Researcher: The target is a Lar family restriction alleviation protein from Bacillota: MDPIYEIELEDCPFCGGPGVMQEENGWCVYVECPDCGAHTAYTAFEGEDGRMQAAKTAAQLWHVGKVIGPGVGD

The starting design is an 80-residue minibinder: SEILRKYPKEVEYIHRVLKKFVKHHGGKVSIDSPKYQALVALLVNKLFGKLVKSEEERRRIHMVIAEDTYARIMEELASS

Predicted complex (target, then binder):
Amino acid sequence: MDPIYEIELEDCPFCGGPGVMQEENGWCVYVECPDCGAHTAYTAFEGEDGRMQAAKTAAQLWHVGKVIGPGVGD
Amino acid sequence: SEILRKYPKEVEYIHRVLKKFVKHHGGKVSIDSPKYQALVALLVNKLFGKLVKSEEERRRIHMVIAEDTYARIMEELASS
């Protein structure tokens, strides 16, 4: 299994639902709640080593509650 | 089923996410719920999308995981 999905995620800081690590075509990762749509900002990366670090960064944003809700402006 | 034995890490990841989802809804999510089924599809596509190219085989994996995982979650919630 891809190691970025092995990073343990706390419950969604918005609604308490699950968090899921997401990736956009190999250039960024973020964590999103599939229930309410809250998500972290995209964390860009290059290469496999950068990918794991970006996933850890996204998970940290999630864990400290730095999330954006659906329809909330930039 | 053969899928459940072949991909134990993927199945356990999916189980963890779906269990949190079902618990978040107070255990009131039916297996036929559109949100439950959509989340299964998301996770199957994420974990099996590169492993399985056939749409038919992906549908089969989806059905097996959705049924097995739901049964496991409901049993676990009933015992807690």

Where do they meet?

Modeller: Binder helices 2 and 3 cover the target's M1, helical Y5 and E6, the strand from V20 to Q22, and loop residues including D11, C15 to P18, P34 and D35. All structures and binding effects here are computed, not measured.

Researcher: What does K20→R/L39→F do?

Modeller: It is predicted to diminish binding. In helix 2, binder K20 forms a salt bridge with target D11, hydrogen-bonds to the L9 backbone and touches P18. In helix 3, L39 rests on target P34. With both enlarged, the candidate cannot be placed reliably, so the starting design remains the parent sequence.

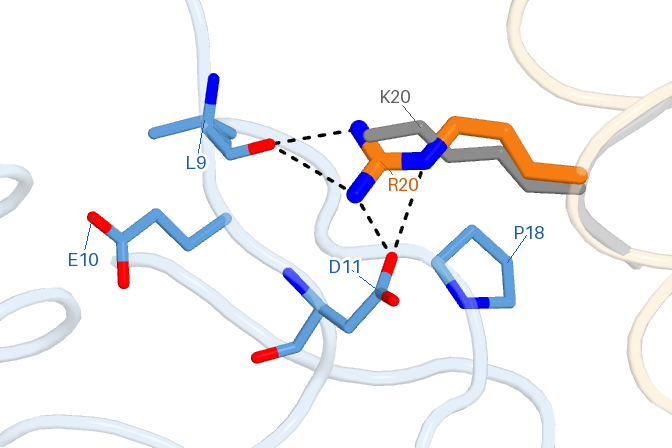
Binder K20→R near target L9, D11 and P18, with the old side chain gray, the new one orange and target residues blue. These views use one predicted model apiece and draw its polar contacts as dashes; the description keeps to bonds found in a majority of the models.

Researcher: And K46→L?

Modeller: Computed binding goes up. This helix 3 lysine lies against target Y5 and V20 and hydrogen-bonds to Q22 and the M21 backbone. Leucine keeps only the Y5 contact, so those bonds may not repay the cost of partly burying a charge. L46 joins the parent sequence.

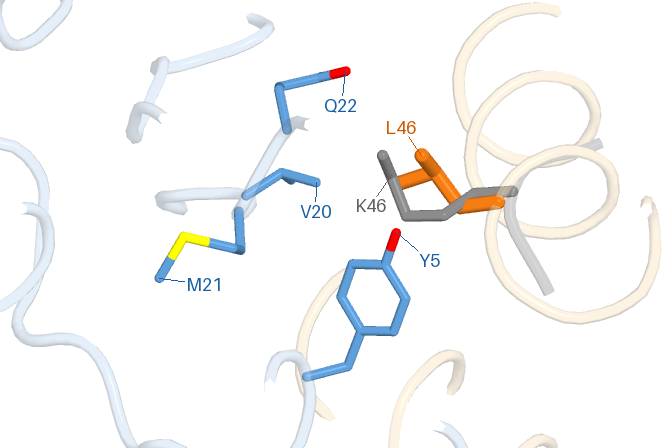
Binder K46→L beside target Y5, V20, M21 and Q22.

Researcher: What about Y13→W/H25→E?

Modeller: A large predicted loss, with no dependable arrangement of the complex. In helix 2, Y13 normally covers target M1 and Y5, while H25 hydrogen-bonds to target D35. Tryptophan may be too bulky, or glutamate may repel the aspartate.

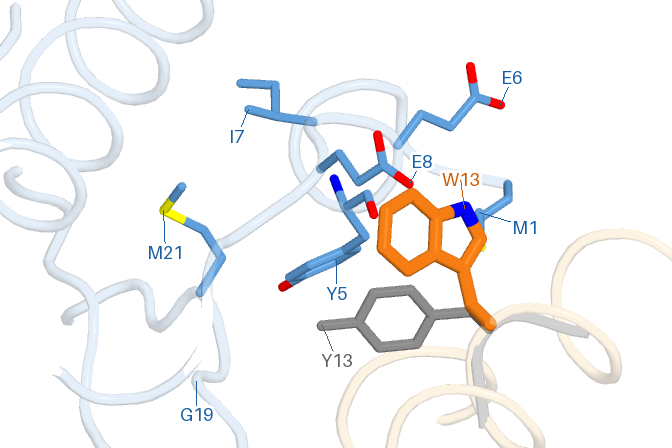
Binder Y13→W, overlaid on the parent's pose, near target M1, Y5 and M21.

Researcher: How does K35→R/L46→I fare?

Modeller: Predicted binding is essentially unchanged. In helix 3, R35 preserves lysine's salt bridge to target D35 and adds a hydrogen bond to its backbone. I46 touches target Q22 as well as Y5. These conservative swaps add contacts without evident benefit, and neither is kept.

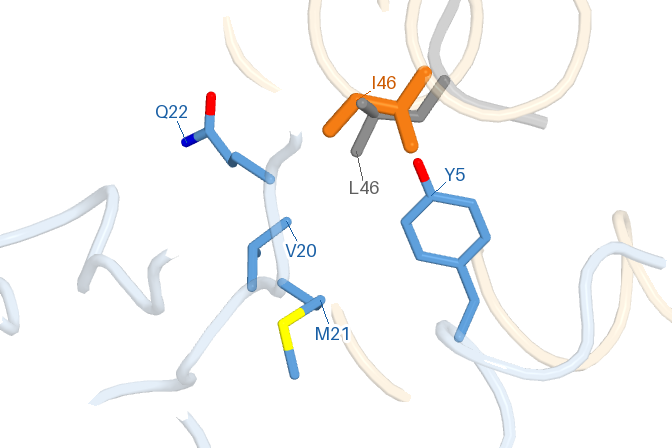
Binder L46→I beside target Y5 and Q22.

Researcher: Y13→E?

Modeller: This candidate is predicted to bind worse. Glutamate still reaches target M1 but loses Y5, and binder K20 slips off target P18. The tyrosine ring probably supplies packing that a smaller, charged side chain cannot.

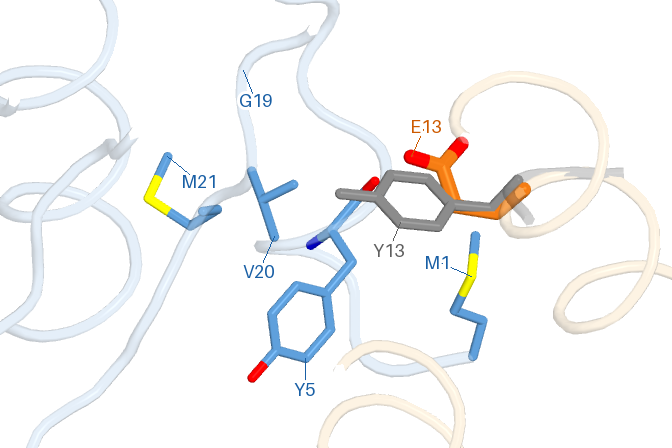
Binder Y13→E near target M1 and Y5.

Researcher: What happens with L46→Y?

Modeller: Computed binding drops sharply. Leucine sits against target Y5, whereas the tyrosine candidate has no trustworthy placement. The larger, rigid ring may be hard to accommodate.

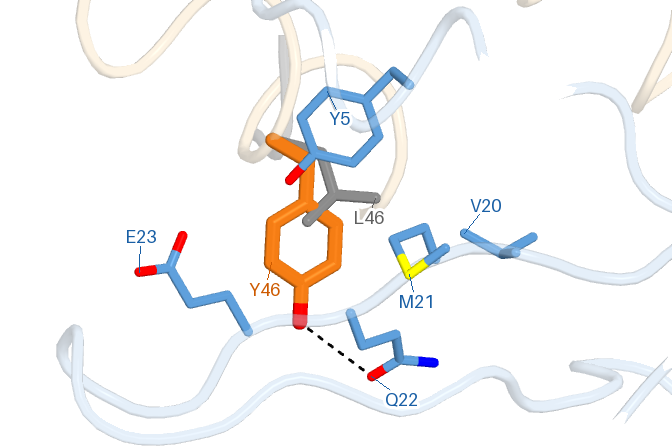
Binder L46→Y with target Y5 and V20 through E23.

Researcher: And E12→R/F21→L/H24→K?

Modeller: Together, these helix 2 mutations are predicted to boost binding. K24 retains histidine's packing and hydrogen bond at target C15, gives up G16 and G17, and gains a salt bridge to D35. L21 keeps phenylalanine's contact with target D35 but not P18, and binder K35 gains a hydrogen bond to the D35 backbone. Position 12 has no lasting target contact either way. The new charge pair plausibly helps, though its share is not isolated. All three carry forward.

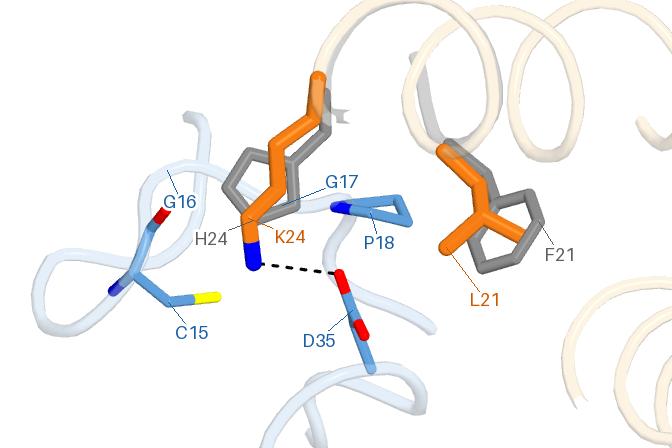
Binder H24→K and F21→L near target C15 through P18 and D35.

Researcher: What does E10→K/K24→R give?

Modeller: A predicted loss. R24 holds lysine's contacts and adds target G16 and G17. Binder position 10, in helix 2, still touches target M1, but neighboring K9 no longer does. The charge reversal might unsettle that end, although the contacts give no clear explanation.

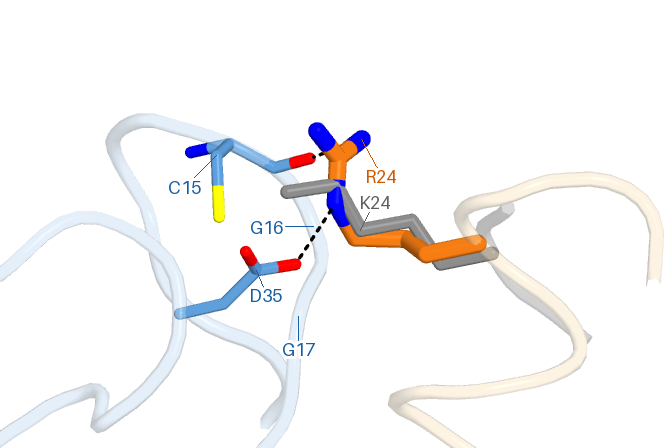
Binder K24→R near target C15, G16, G17 and D35.

Researcher: Y13→F/K20→V/K24→Y?

Modeller: That is predicted to destabilize the complex severely, leaving its geometry uncertain. It removes the hydroxyl of binder Y13 and the lysines that pair with target D11 and D35. Losing both salt bridges is a reasonable suspect.

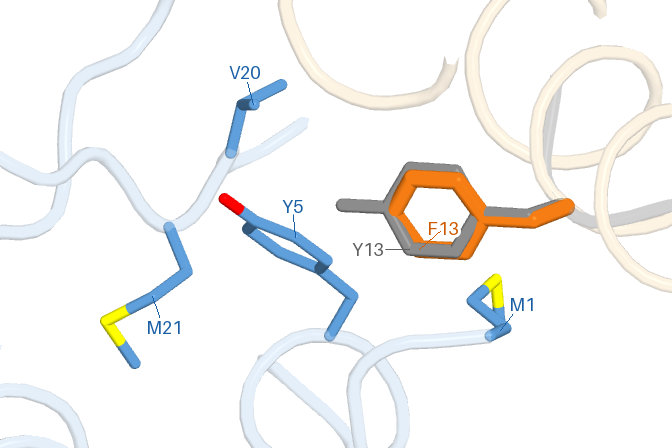
Binder Y13→F, overlaid on the parent's pose, near target M1 and Y5.

Researcher: How about K24→H/L46→Q/S79→R?

Modeller: Computed binding goes down. Histidine recovers target G16 and G17 but forfeits the D35 salt bridge. Q46 stays on target Y5 and adds a hydrogen bond to the M21 backbone, while position 79, in helix 4, still lacks a consistent partner. Binder L21 gains target P18, but V17 loses it, and L43 leaves target V20. Lost charge pairing and nonpolar packing could both contribute.

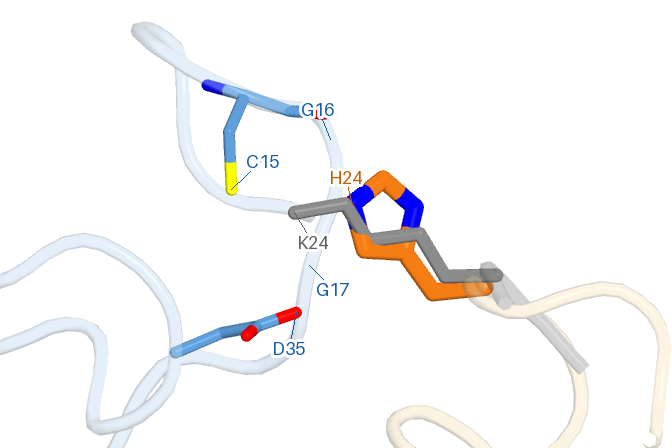
Binder K24→H near target C15, G16, G17 and D35.

Researcher: What does L46→Y do in the current parent sequence?

Modeller: It is predicted to diminish binding here too, though less severely. Tyrosine keeps leucine's contact with target Y5 and also reaches Q22, suggesting that fit matters more than reach.

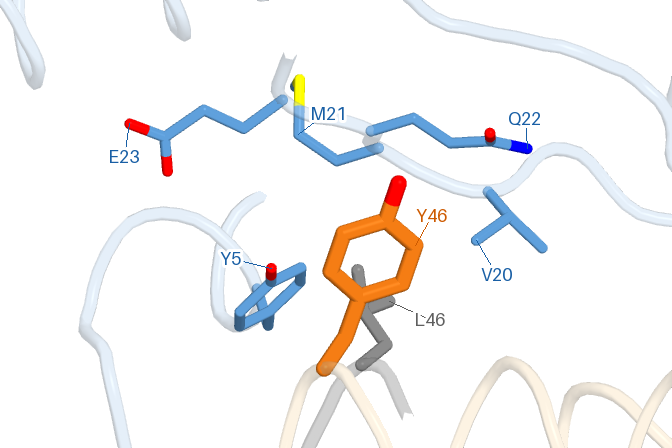
Binder L46→Y beside target Y5 and Q22.

Researcher: And L21→N/L46→E?

Modeller: The candidate is predicted to bind far worse. E46 adds hydrogen bonds to target Y5 and the E23 backbone and touches Q22, while binder K50 pairs with E23. But N21 only grazes target P18 and D35, binder H25 stops packing against D35, and K35 loses its bond to that backbone. The new polar contacts may not offset a looser grip on D35 and the cost of stripping water from glutamate.

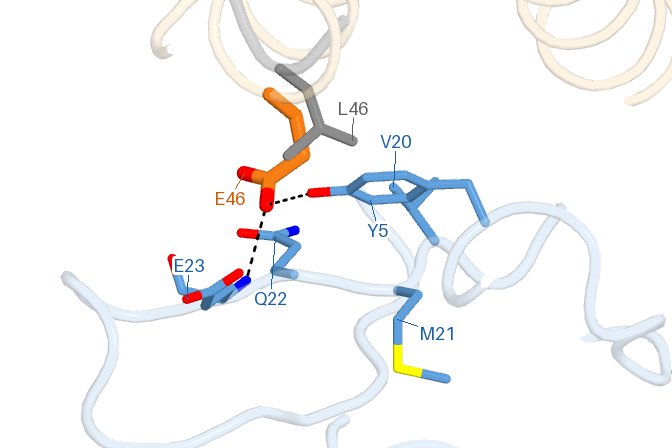
Binder L46→E beside target Y5, Q22 and E23.

Researcher: What about K24→L/L39→M?

Modeller: The pair is predicted to destabilize the complex. L24 touches target C15 and G16 but cannot make lysine's hydrogen bond or salt bridge. M39 rests on target P34 as leucine does. Binder V17 gains target V20, while H25 loses its packing against target D35. The missing polar contacts seem the likeliest cause.

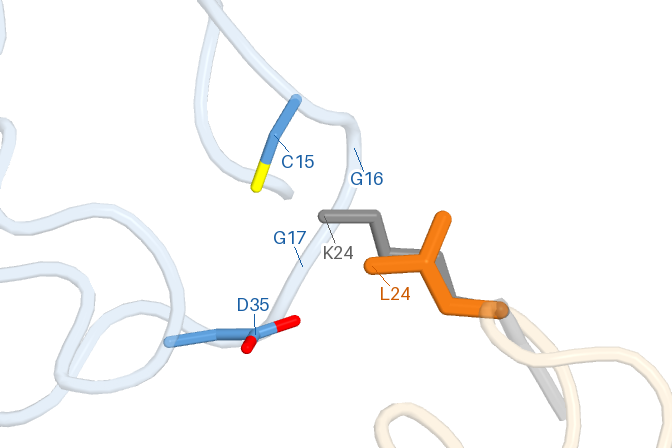
Binder K24→L near target C15, G16 and D35.

Researcher: Y13→W/K24→F?

Modeller: Computed binding falls steeply, and no convincing complex emerges. Phenylalanine cannot replace lysine's bonds to target C15 and D35, and tryptophan may crowd target M1 and Y5. Both W13 candidates carry another mutation, so tryptophan's own effect is unresolved.

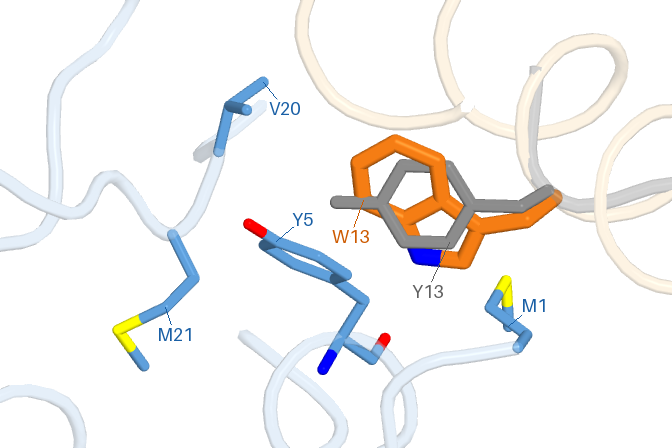
Binder Y13→W, overlaid on the parent's pose, near target M1, Y5 and V20.

Researcher: How does I31→L/L47→M fare?

Modeller: It is predicted to stabilize the complex. M47, in helix 3, lies against target M1 and Y5 just as leucine does, and loop position 31 makes no persistent target contact before or after. Flexible methionine may fit more snugly, but the contacts do not explain the gain. Both mutations enter the parent sequence.

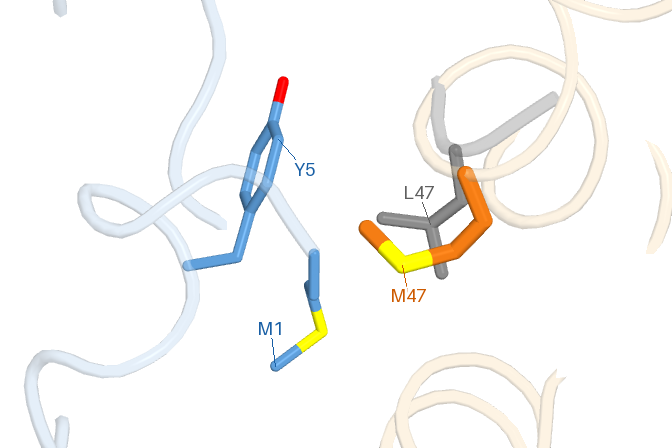
Binder L47→M beside target M1 and Y5.

Researcher: And K24→L alone?

Modeller: A predicted loss. Leucine touches only target G16, giving up the C15 contacts and the D35 salt bridge. This isolates position 24 and suggests that lysine's charged tip matters.

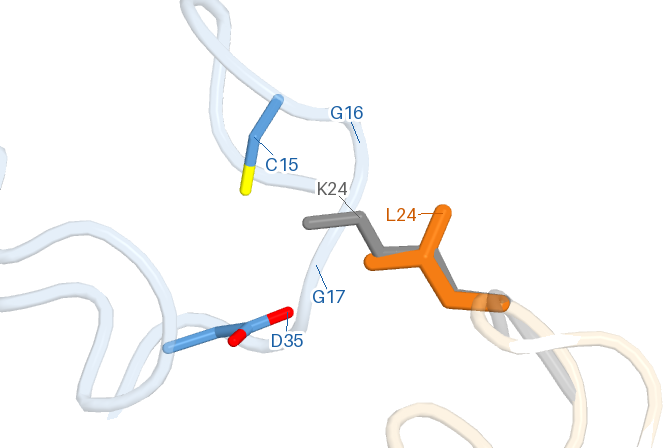
Binder K24→L with target C15, G16, G17 and D35.

Researcher: Which design comes out best overall?

Modeller: The one carrying E12→R/F21→L/H24→K/I31→L/K46→L/L47→M, which has a confidently modelled interface and is predicted to bind far better than the start: SEILRKYPKEVRYIHRVLKKLVKKHGGKVSLDSPKYQALVALLVNLMFGKLVKSEEERRRIHMVIAEDTYARIMEELASS

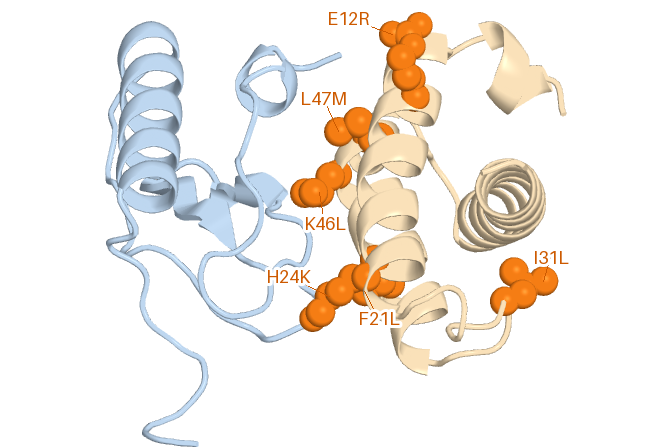
The final complex, with the target pale blue, the binder pale orange and side chains that differ from the start as orange spheres.

Researcher: What does this target want from a binder?

Modeller: The predictions favor nonpolar packing around target M1 and Y5, supplied by binder Y13, a medium aliphatic residue at 46, and M47, whose gain comes paired with L31. Binder V17, L39 and L43 extend that surface over target P18, P34 and V20.

At the acidic loops, they favor positive partners: binder K20 for target D11, and K24 and K35 for target D35, supported by L21 and H25. K24 also bonds to the target's C15 backbone.

Single mutations argue against glutamate at binder position 13, leucine at 24, and lysine or tyrosine at 46. Combined mutations caution, less directly, against tryptophan at 13, aromatic rings at 24, an acid at 25, and glutamine or glutamate at 46. Extra contacts alone do not reliably improve predicted binding.